Antibody mutations at a helical patch of a hemerythrin-like protein

The starting design is an antibody Fv that sits against a mostly helical patch of a hemerythrin-like domain-containing protein, shown here by a sequence that may be just one domain of it.

Target: MKMKWASEYNTGIDVIDEQHKRILDYINEIDDVKDEEDRRRIKDVLDNIIDYTQSHFTFEESLQEEADYKYRVPHKRVHDLFIKKIELYRERFEMGHTIEAELQEILAKWLINHIQHDDADYVGAVKENMMGIIREKEKKKGKNWFARFFS

Starting design: VH: QVQLVQSGGGLVQPGGSLRVSCAASGFTFSNYYMDWVRQAPGKGFEWVGRSGSKKNNYTTEYAASVRGRFTISRHTSEDLLYLELNTVKTEDTAVYFCARVAADDDDEDSDVYPLDIWGQGTMVTVSS VL: DIQMTQSPSSVSASVGDRVIITCRASQGFEILLAWYQQKPGRAPRLLIYDADTLQSGVPSRFSGRGSGTEFTLTINSLQPEDFATYYCQQYYALPLTFGGGTKVEIK

Backbone model:
């Protein structure tokens, strides 16, 4: 069953919101290959979602580090554990198992919880840190370059 | 074999002081975060504090209820963990457990793990 | 501080029964939750960590589920050695906090 983007999923950091939307698109693509016979196509969909999720986590962790986010370390551990879990689905697929529906369900549940509980907390810290950087830059140089982090 | 063996404890008057010890064996003591956790008679658990690993310069953290009164330290050459209870109160009466924070051998220096090895517990009674 | 609430506080059960214990948290912390077993006069024993991962040496009749704010421990086919008190514990943030415990008793 395909997910629809809702406005309450927006964090207010444009690049993060675009990454979450892309992950949602990949989750929905799993539904498109549930009856697929060509395992190369199924593998491409799996590789895309797993690799993109890893890239998303790496980017979030860099923002959390920049913001000196209080819970960065536990968040990184949770990210690492989740990647390990979905990599096991790739391994099961390579062994010939049918895993698409199970993986889609896990990813869909994860995405909602990720947006609503984890990302909402650190977004405040990221925005406050970035405004502090802008304020210091404006004092010294009088230019506003902060928009790069929110565009 | 990996184990934690505790000693010390006993009866102490309010306002007094006491030291509880925890001897580690079977693992590289300096590589692990170590915790103190207490359990009042007939009650659940309360985390007391944490000593960071050698990589974290053995930094300490304390529960608000004991901060300023309790001190966690290590005797690194003897693989001993200490809890010094000072200015004790009747509500400090509990069984005190030392516990090891789990870790992977090749992991980053992280303390976001459960308590995988526990000492047998040491009773501390604060009474007049 | 993250508050942990366990239910039920006690349960009477027979050998062979399935027992389900629930732990709720005042804020979400993904899967960074452990379950411990404690018998009277003994130290706790780690059963499950990261919500659903079985500690080495723990029988497969124990299982964990959950994420965010709600977690369960299930004991399938209760054995005589399983009569004990069970505690959940979060390790997402200091101070570490524990549930109030669930005593599993012989019916």
């Amino acid at each position: 069953m395909k997910m629809k983007w809702a406005s309450e999923y927006n964090t207010g950091i444009d690049v993060i919101d675009e990454q979450h939307k892309r992950i949602l698109d990949y989750i929905n693509e799993i539904d498109d290959v549930k009856d697929e016979e060509d395992r190369r196509r199924i593998k491409d969909v799996l590789d895309n979602i797993i690799d993109y999720t890893q890239s998303h986590f790496t980017f979030e962790e860099s923002l959390q580090e920049e913001a000196d986010y209080k819970y960065r370390v536990p968040h990184k551990r949770v990210h690492d554990l989740f990647i390990k879990k979905i990599e096991l689905y790739r391994e099961r697929f390579e062994m010939g198992h049918t895993i698409e529906a199970e993986l889609q369900e896990i990813l869909a549940k994860w995405l909602i919880n990720h947006i609503q509980h984890d990302d909402a907390d650190y977004v405040g810290a990221v925005k406050e840190n970035m405004m502090g950087i802008i304020r210091e830059k404006e004092k010294k140089k009088g230019k506003n370059w902060f928009a790069r982090f929110f565009s | 074999q990996v184990q934690l063996v505790q000693s010390g404890g006993g009866l102490v008057q309010p306002g007094g002081s006491l030291r509880v010890s925890c001897a580690a064996s079977g693992f590289t003591f300096s590589n692990y975060y170590m915790d103190w956790v207490r359990q009042a008679p007939g009650k659940g658990f309360e985390w007391v504090g944490r000593s960071g690993s050698k990589k974290n310069n053995y930094t300490t953290e304390y529960a608000a209820s004991v901060r300023g009164r309790f001190t966690i330290s290590r005797h690194t050459s003897e693989d001993l963990l200490y809890l010094e209870l000072n200015t004790v109160k009747t509500e400090d009466t509990a069984v005190y457990f030392c516990a090891r924070v789990a870790a992977d051998d090749d992991d980053e220096d992280s303390d976001v793990y459960p308590l995988d090895i526990w000492g047998q517990g040491t009773m501390v009674t604060v009474s007049s | 501080d993250i508050q942990m609430t366990q239910s039920p506080s006690s349960v009477s059960a027979s050998v062979g029964d399935r027992v389900i214990i629930t732990c709720r948290a005042s804020q979400g912390f993904e899967i960074l939750l452990a379950w411990y077993q404690q018998k009277p006069g003994r130290a706790p024993r780690l059963l499950i960590y990261d919500a659903d991962t079985l500690q080495s040496g723990v029988p497969s009749r124990f299982s964990g589920r959950g994420s965010g704010t709600e977690f369960t421990l299930t004991i399938n086919s209760l054995q005589p050695e399983d009569f004990a008190t069970y505690y959940c514990q979060q390790y997402y943030a200091l101070p570490l906090t524990f549930g109030g415990g669930t005593k599993v008793e012989i019916k």

Every structure here is a model, and every verdict on binding comes from calculation rather than experiment. Numbering is sequential along each chain, with no antibody scheme applied. Binder residues are marked heavy or light; all others belong to the target.

In CDR-H3, heavy V112 rests against V73, P74 and R77, and its backbone hydrogen-bonds to R77, which also meets heavy Y113. In CDR-L1, light E30 lies by V78 and D118, light I31 touches L81, and light L32 covers P74 and V78. In CDR-L2, light D50 forms a salt bridge with R77 and touches L81, while light D52 pairs with K85. In CDR-L3, light Y92 contacts Y71 and P74, and light A93 contacts Y71. Each candidate is made from the best design so far and compared with it.

Light L32 covers P74 and V78, while light Y91 only grazes R77. Is predicted binding gained or reduced with light L32P + light Y91L? Reduced, sharply, and the candidate cannot be placed reliably on the target. Proline may distort CDR-L1 and shrink its hydrophobic contact, and the lost aromatic ring may have supported neighboring loops. The two effects cannot be separated here.

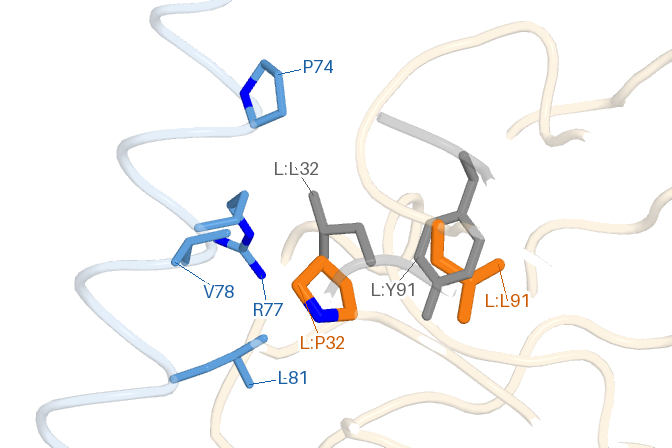
Light L32P + light Y91L near target P74, R77, V78 and L81, with old side chains in gray, new ones in orange and target residues in blue. Here and below, any dashes link polar atoms that lie close in one sampled model; the text goes by what most predictions agree on, which may be fewer bonds.

How does light L32F alone, replacing the same leucine over P74 and V78, rate for predicted affinity: positive, negative or null? Strongly negative, most likely, with no dependable binding position. Phenylalanine is still hydrophobic, so the likely trouble is shape: a broad, rigid ring may not fit where a branched leucine does.

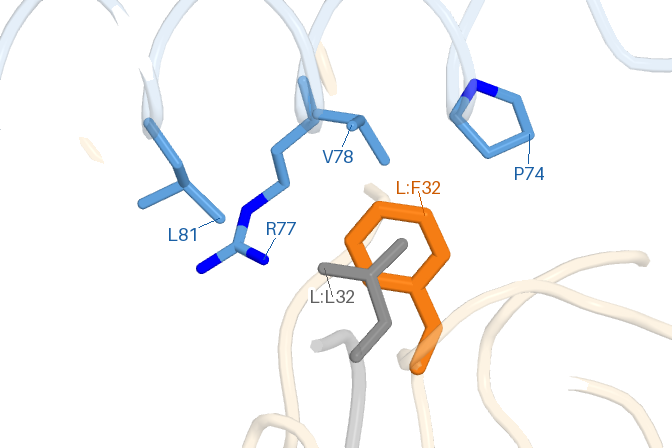
Light L32F beside target P74, R77, V78 and L81.

Light E30 touches V78 and holds its negative charge close to that of D118. Is any binding benefit expected from light E30I? No benefit, no harm, and the starting design stays. The isoleucine makes no lasting target contact, while light F29 now reaches D118 and light I31 shifts from L81 to V78. Any relief from charge repulsion may be offset by the lost contacts.

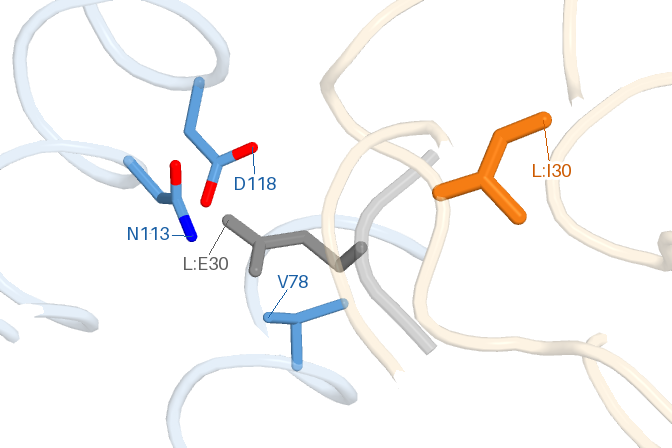
Light E30I with target V78, N113 and D118.

Heavy V112 nestles against V73, P74 and R77. Does heavy V112R disrupt the modelled association with the target? Yes, severely, leaving no trustworthy arrangement of the complex. Arginine probably brings too much length to a close-fitting spot, as well as a positive charge next to R77.

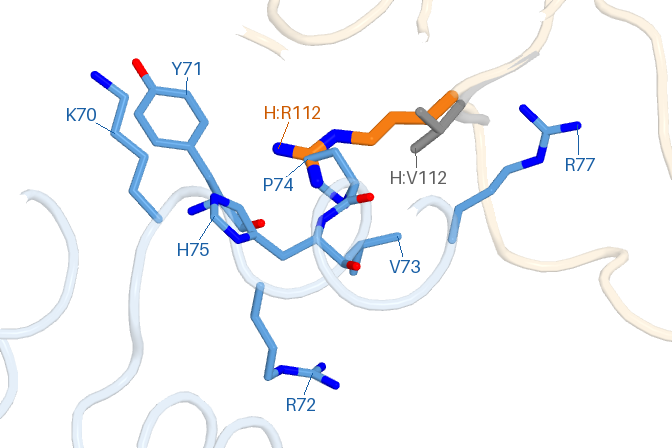
Heavy V112R, laid onto the earlier design's pose, among target residues including V73, P74 and R77.

Light A93 touches Y71, and light L32 lies over P74 and V78. Does computed binding rise or fall with light L32F + light A93Y? It falls, and the docking is again uncertain. The drop is plain, though smaller than with light L32F alone. Without a reliable structure, that difference cannot be traced to any contact made by the tyrosine.

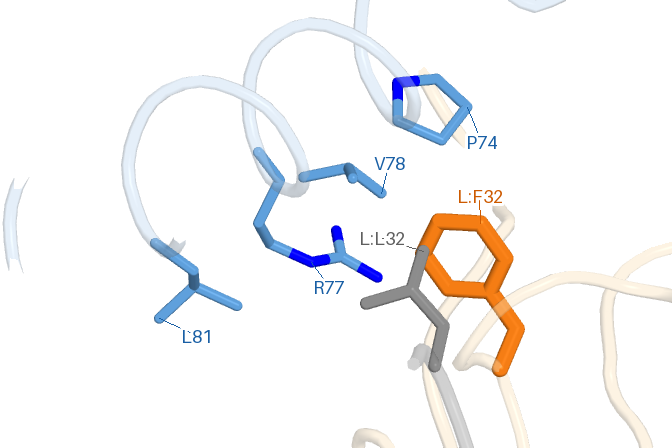
The light L32F mutation of this pair, with target P74, R77, V78 and L81.

Light Y92 leans on Y71 and P74, and heavy V112 meets P74 along with V73 and R77. Is heavy V112Q + light Y92L positive, negative or null for predicted affinity? Most likely very negative; the model settles on no convincing placement. A longer polar side chain at one position and a missing ring at the other could each spoil the fit around P74.

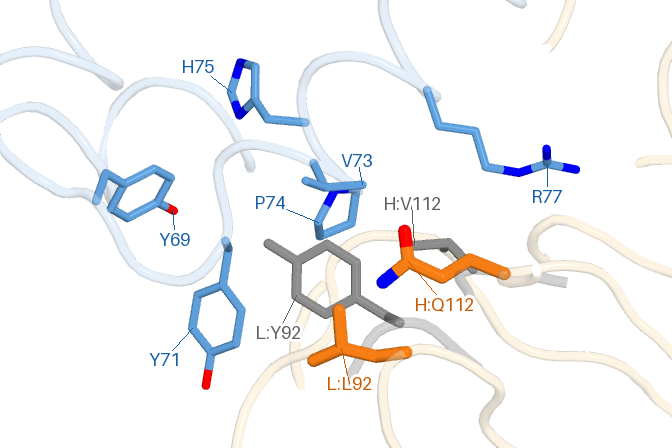
Heavy V112Q + light Y92L around target Y71, V73, P74 and R77.

Is there a predicted benefit from heavy V112N + light A93M, which replace the valine against V73, P74 and R77 and the alanine against Y71? None. The pair is a major liability, and its position on the target is unresolved. Asparagine is close to valine in size, so its polarity may be at fault, or methionine may crowd Y71.

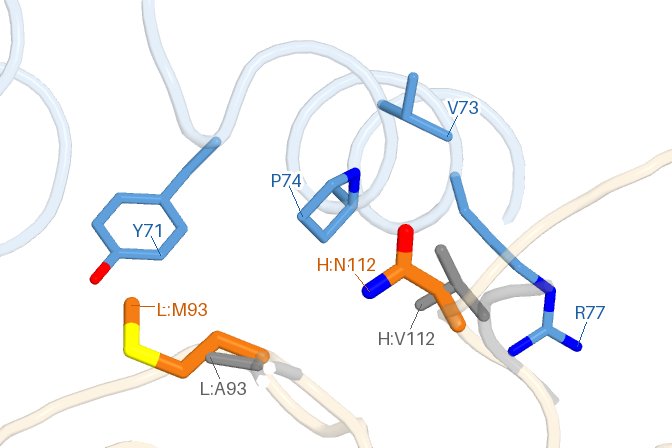
Heavy V112N + light A93M, laid onto the earlier design's pose, near target Y71, V73, P74 and R77.

Does heavy V112E + light E30I, changing that same valine and the glutamate by V78 and D118, disturb association in the model? Yes, badly, and no credible complex emerges. Light E30I was neutral alone, so suspicion falls on heavy V112E. Although R77 offers an opposite charge nearby, a carboxylate probably sits poorly against nonpolar V73 and P74.

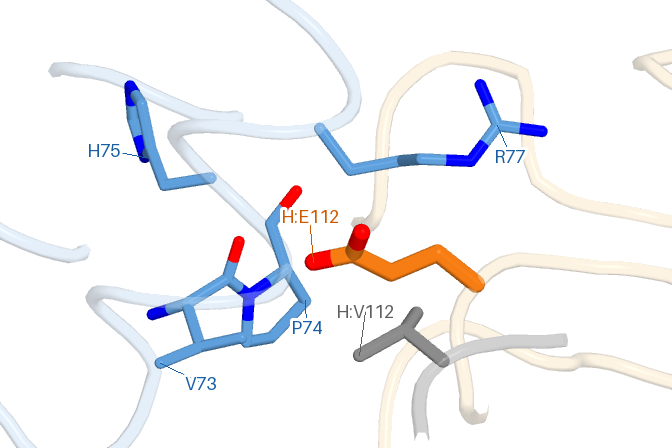
The heavy V112E mutation of this pair, with target V73, P74, H75 and R77.

Heavy D109, in CDR-H3, has no consistent contact with the target. Is predicted binding gained or reduced with heavy D109T? Gained, and this candidate becomes the best design so far. The threonine settles against V73, K76 and R77, and neighboring heavy E108 now touches K76. Small, uncharged and bearing a methyl group, threonine probably suits valine and the hydrocarbon stems of lysine and arginine better than aspartate does.

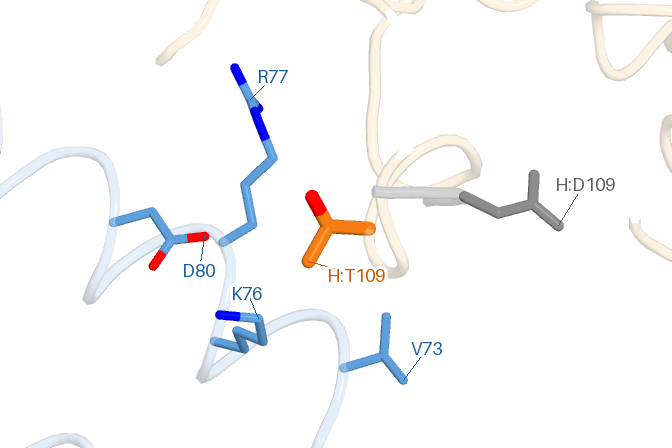
Heavy D109T, with the old binder laid onto the new pose, near target V73, K76, R77 and D80.

With heavy T109 now against V73, K76 and R77, how does heavy T109W rate for expected affinity? Heavily negative, most likely, and the binder has no well-defined placement. The space that accepts threonine is probably too small for tryptophan's double ring, so the threonine stays.

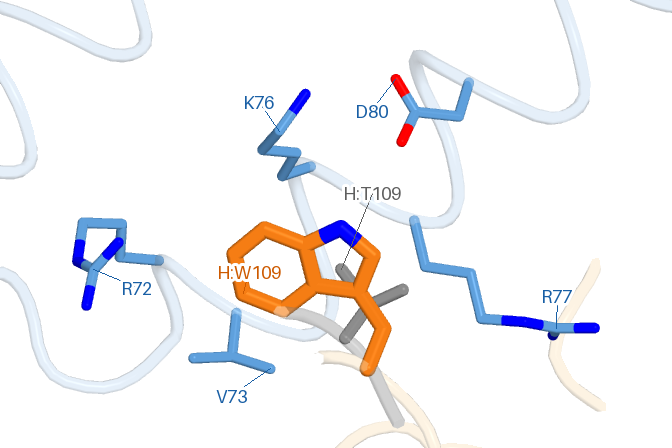
Heavy T109W beside target R72, V73, K76, R77 and D80.

Is any benefit predicted from light L32N, replacing the leucine on P74 and V78? None; it is a serious liability, with no reliable docking. Asparagine branches much as leucine does but presents a polar amide to two nonpolar residues. Together with the phenylalanine result, this suggests that the position needs both the right shape and a hydrophobic surface.

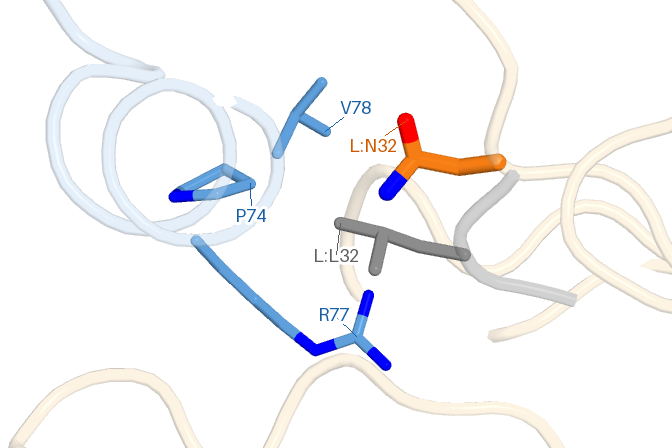
Light L32N facing target P74, R77 and V78.

In the best design so far, heavy Y113 both lies against R77 and hydrogen-bonds to it. Does heavy Y113G disrupt the computed association? Yes, greatly, and the binding arrangement becomes uncertain. Glycine removes the whole side chain and adds backbone flexibility, which probably deprives R77 of a partner and loosens CDR-H3.

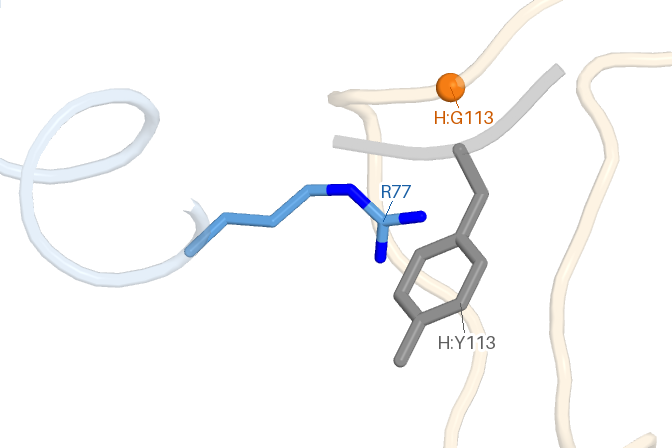
Heavy Y113G next to target R77.

Heavy E108 forms a salt bridge with R72 and touches K76, while light A93 still meets Y71. Is modelled binding gained or reduced with heavy E108F + light A93L? Much reduced, with no dependable structure. Phenylalanine gives up a charge that complements this basic stretch, and leucine adds bulk beside Y71. Either could be responsible.

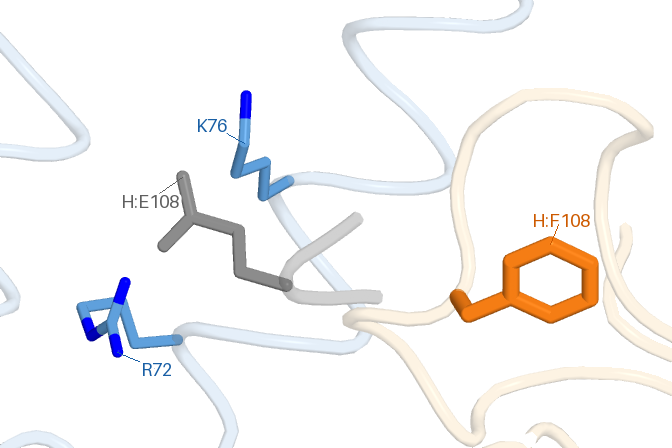
Heavy E108F, laid onto the earlier design's pose, near target R72 and K76.

Heavy D111 just brushes V73, and light Y92 now contacts Y71, P74 and H75. Is heavy D111E + light Y92F positive, negative or null for predicted affinity? Positive, most likely, and both mutations carry forward into a new best design so far. The glutamate lies more fully against V73, plausibly thanks to its extra methylene. The phenylalanine keeps Y71 and P74 but loses H75, suggesting that the hydroxyl is dispensable. Neither mutation was tried alone, so the gain belongs to the pair.

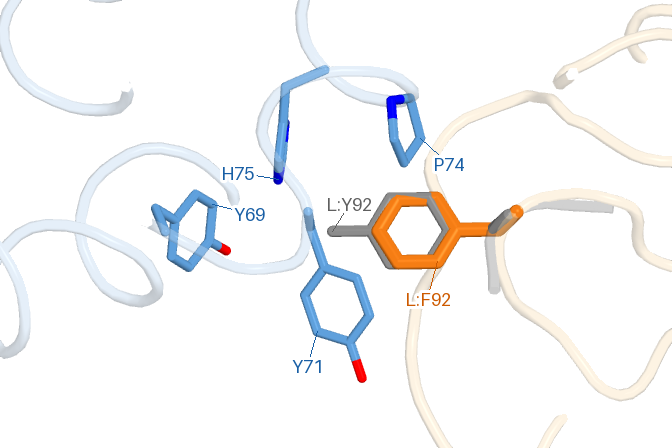
The light Y92F mutation of this pair, with target Y69, Y71, P74 and H75.

Heavy V112 still meets V73, P74 and R77, and light I31 touches L81. Is any binding benefit expected from heavy V112A + light I31V? No benefit and no harm, so neither is kept. Alanine loses V73 but retains P74, R77 and the backbone hydrogen bond, while valine hardly reaches L81. A small nonpolar residue at heavy 112 seems enough to preserve the close approach of the backbone.

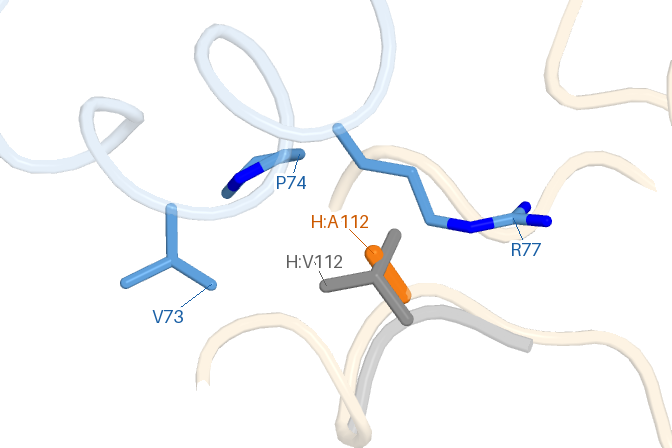
The heavy V112A mutation of this pair, with target V73, P74 and R77.

The best design overall carries heavy D109T + heavy D111E + light Y92F. It is predicted to bind far better than the starting design, with moderate confidence in the modelled interface.

Final design: VH: QVQLVQSGGGLVQPGGSLRVSCAASGFTFSNYYMDWVRQAPGKGFEWVGRSGSKKNNYTTEYAASVRGRFTISRHTSEDLLYLELNTVKTEDTAVYFCARVAADDDDETSEVYPLDIWGQGTMVTVSS VL: DIQMTQSPSSVSASVGDRVIITCRASQGFEILLAWYQQKPGRAPRLLIYDADTLQSGVPSRFSGRGSGTEFTLTINSLQPEDFATYYCQQYFALPLTFGGGTKVEIK

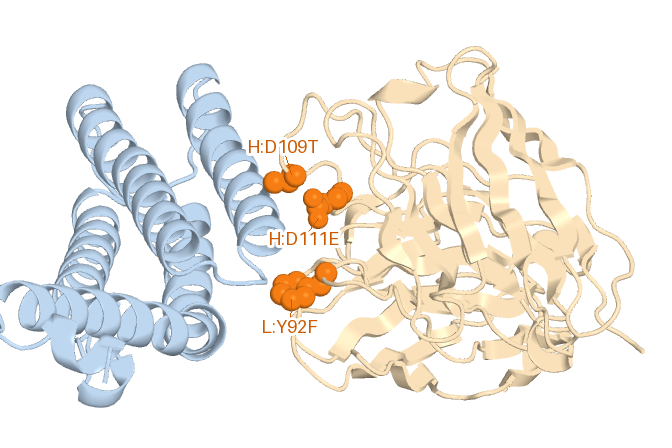
The whole final complex, with the target in pale blue, the binder in pale orange and side chains that differ from the start as orange spheres.

The predictions favor a close fit to the target helix from V73 to L81. R77 is central, receiving a salt bridge from light D50 and hydrogen bonds from heavy Y113 and the backbone of heavy V112. The nonpolar surface of V73, P74 and V78 is best matched by a small hydrophobic residue at heavy 112 and leucine at light 32. Compact, uncharged threonine at heavy 109 adds contact with V73, K76 and R77.

Around that core, the favored design has an aromatic ring at light 92 against Y71 and P74, glutamate at heavy 111 against V73, and glutamate at heavy 108, now forming a salt bridge with K76. The evidence for these three comes from paired mutations. Light 30 and light 31 appear more forgiving.

The predictions argue against long or polar side chains at heavy 112, an aromatic or polar one at light 32, great bulk at heavy 109, and stripping heavy 113 of its side chain. Larger residues at light 93 appear only in losing pairs, so alanine is the cautious choice there.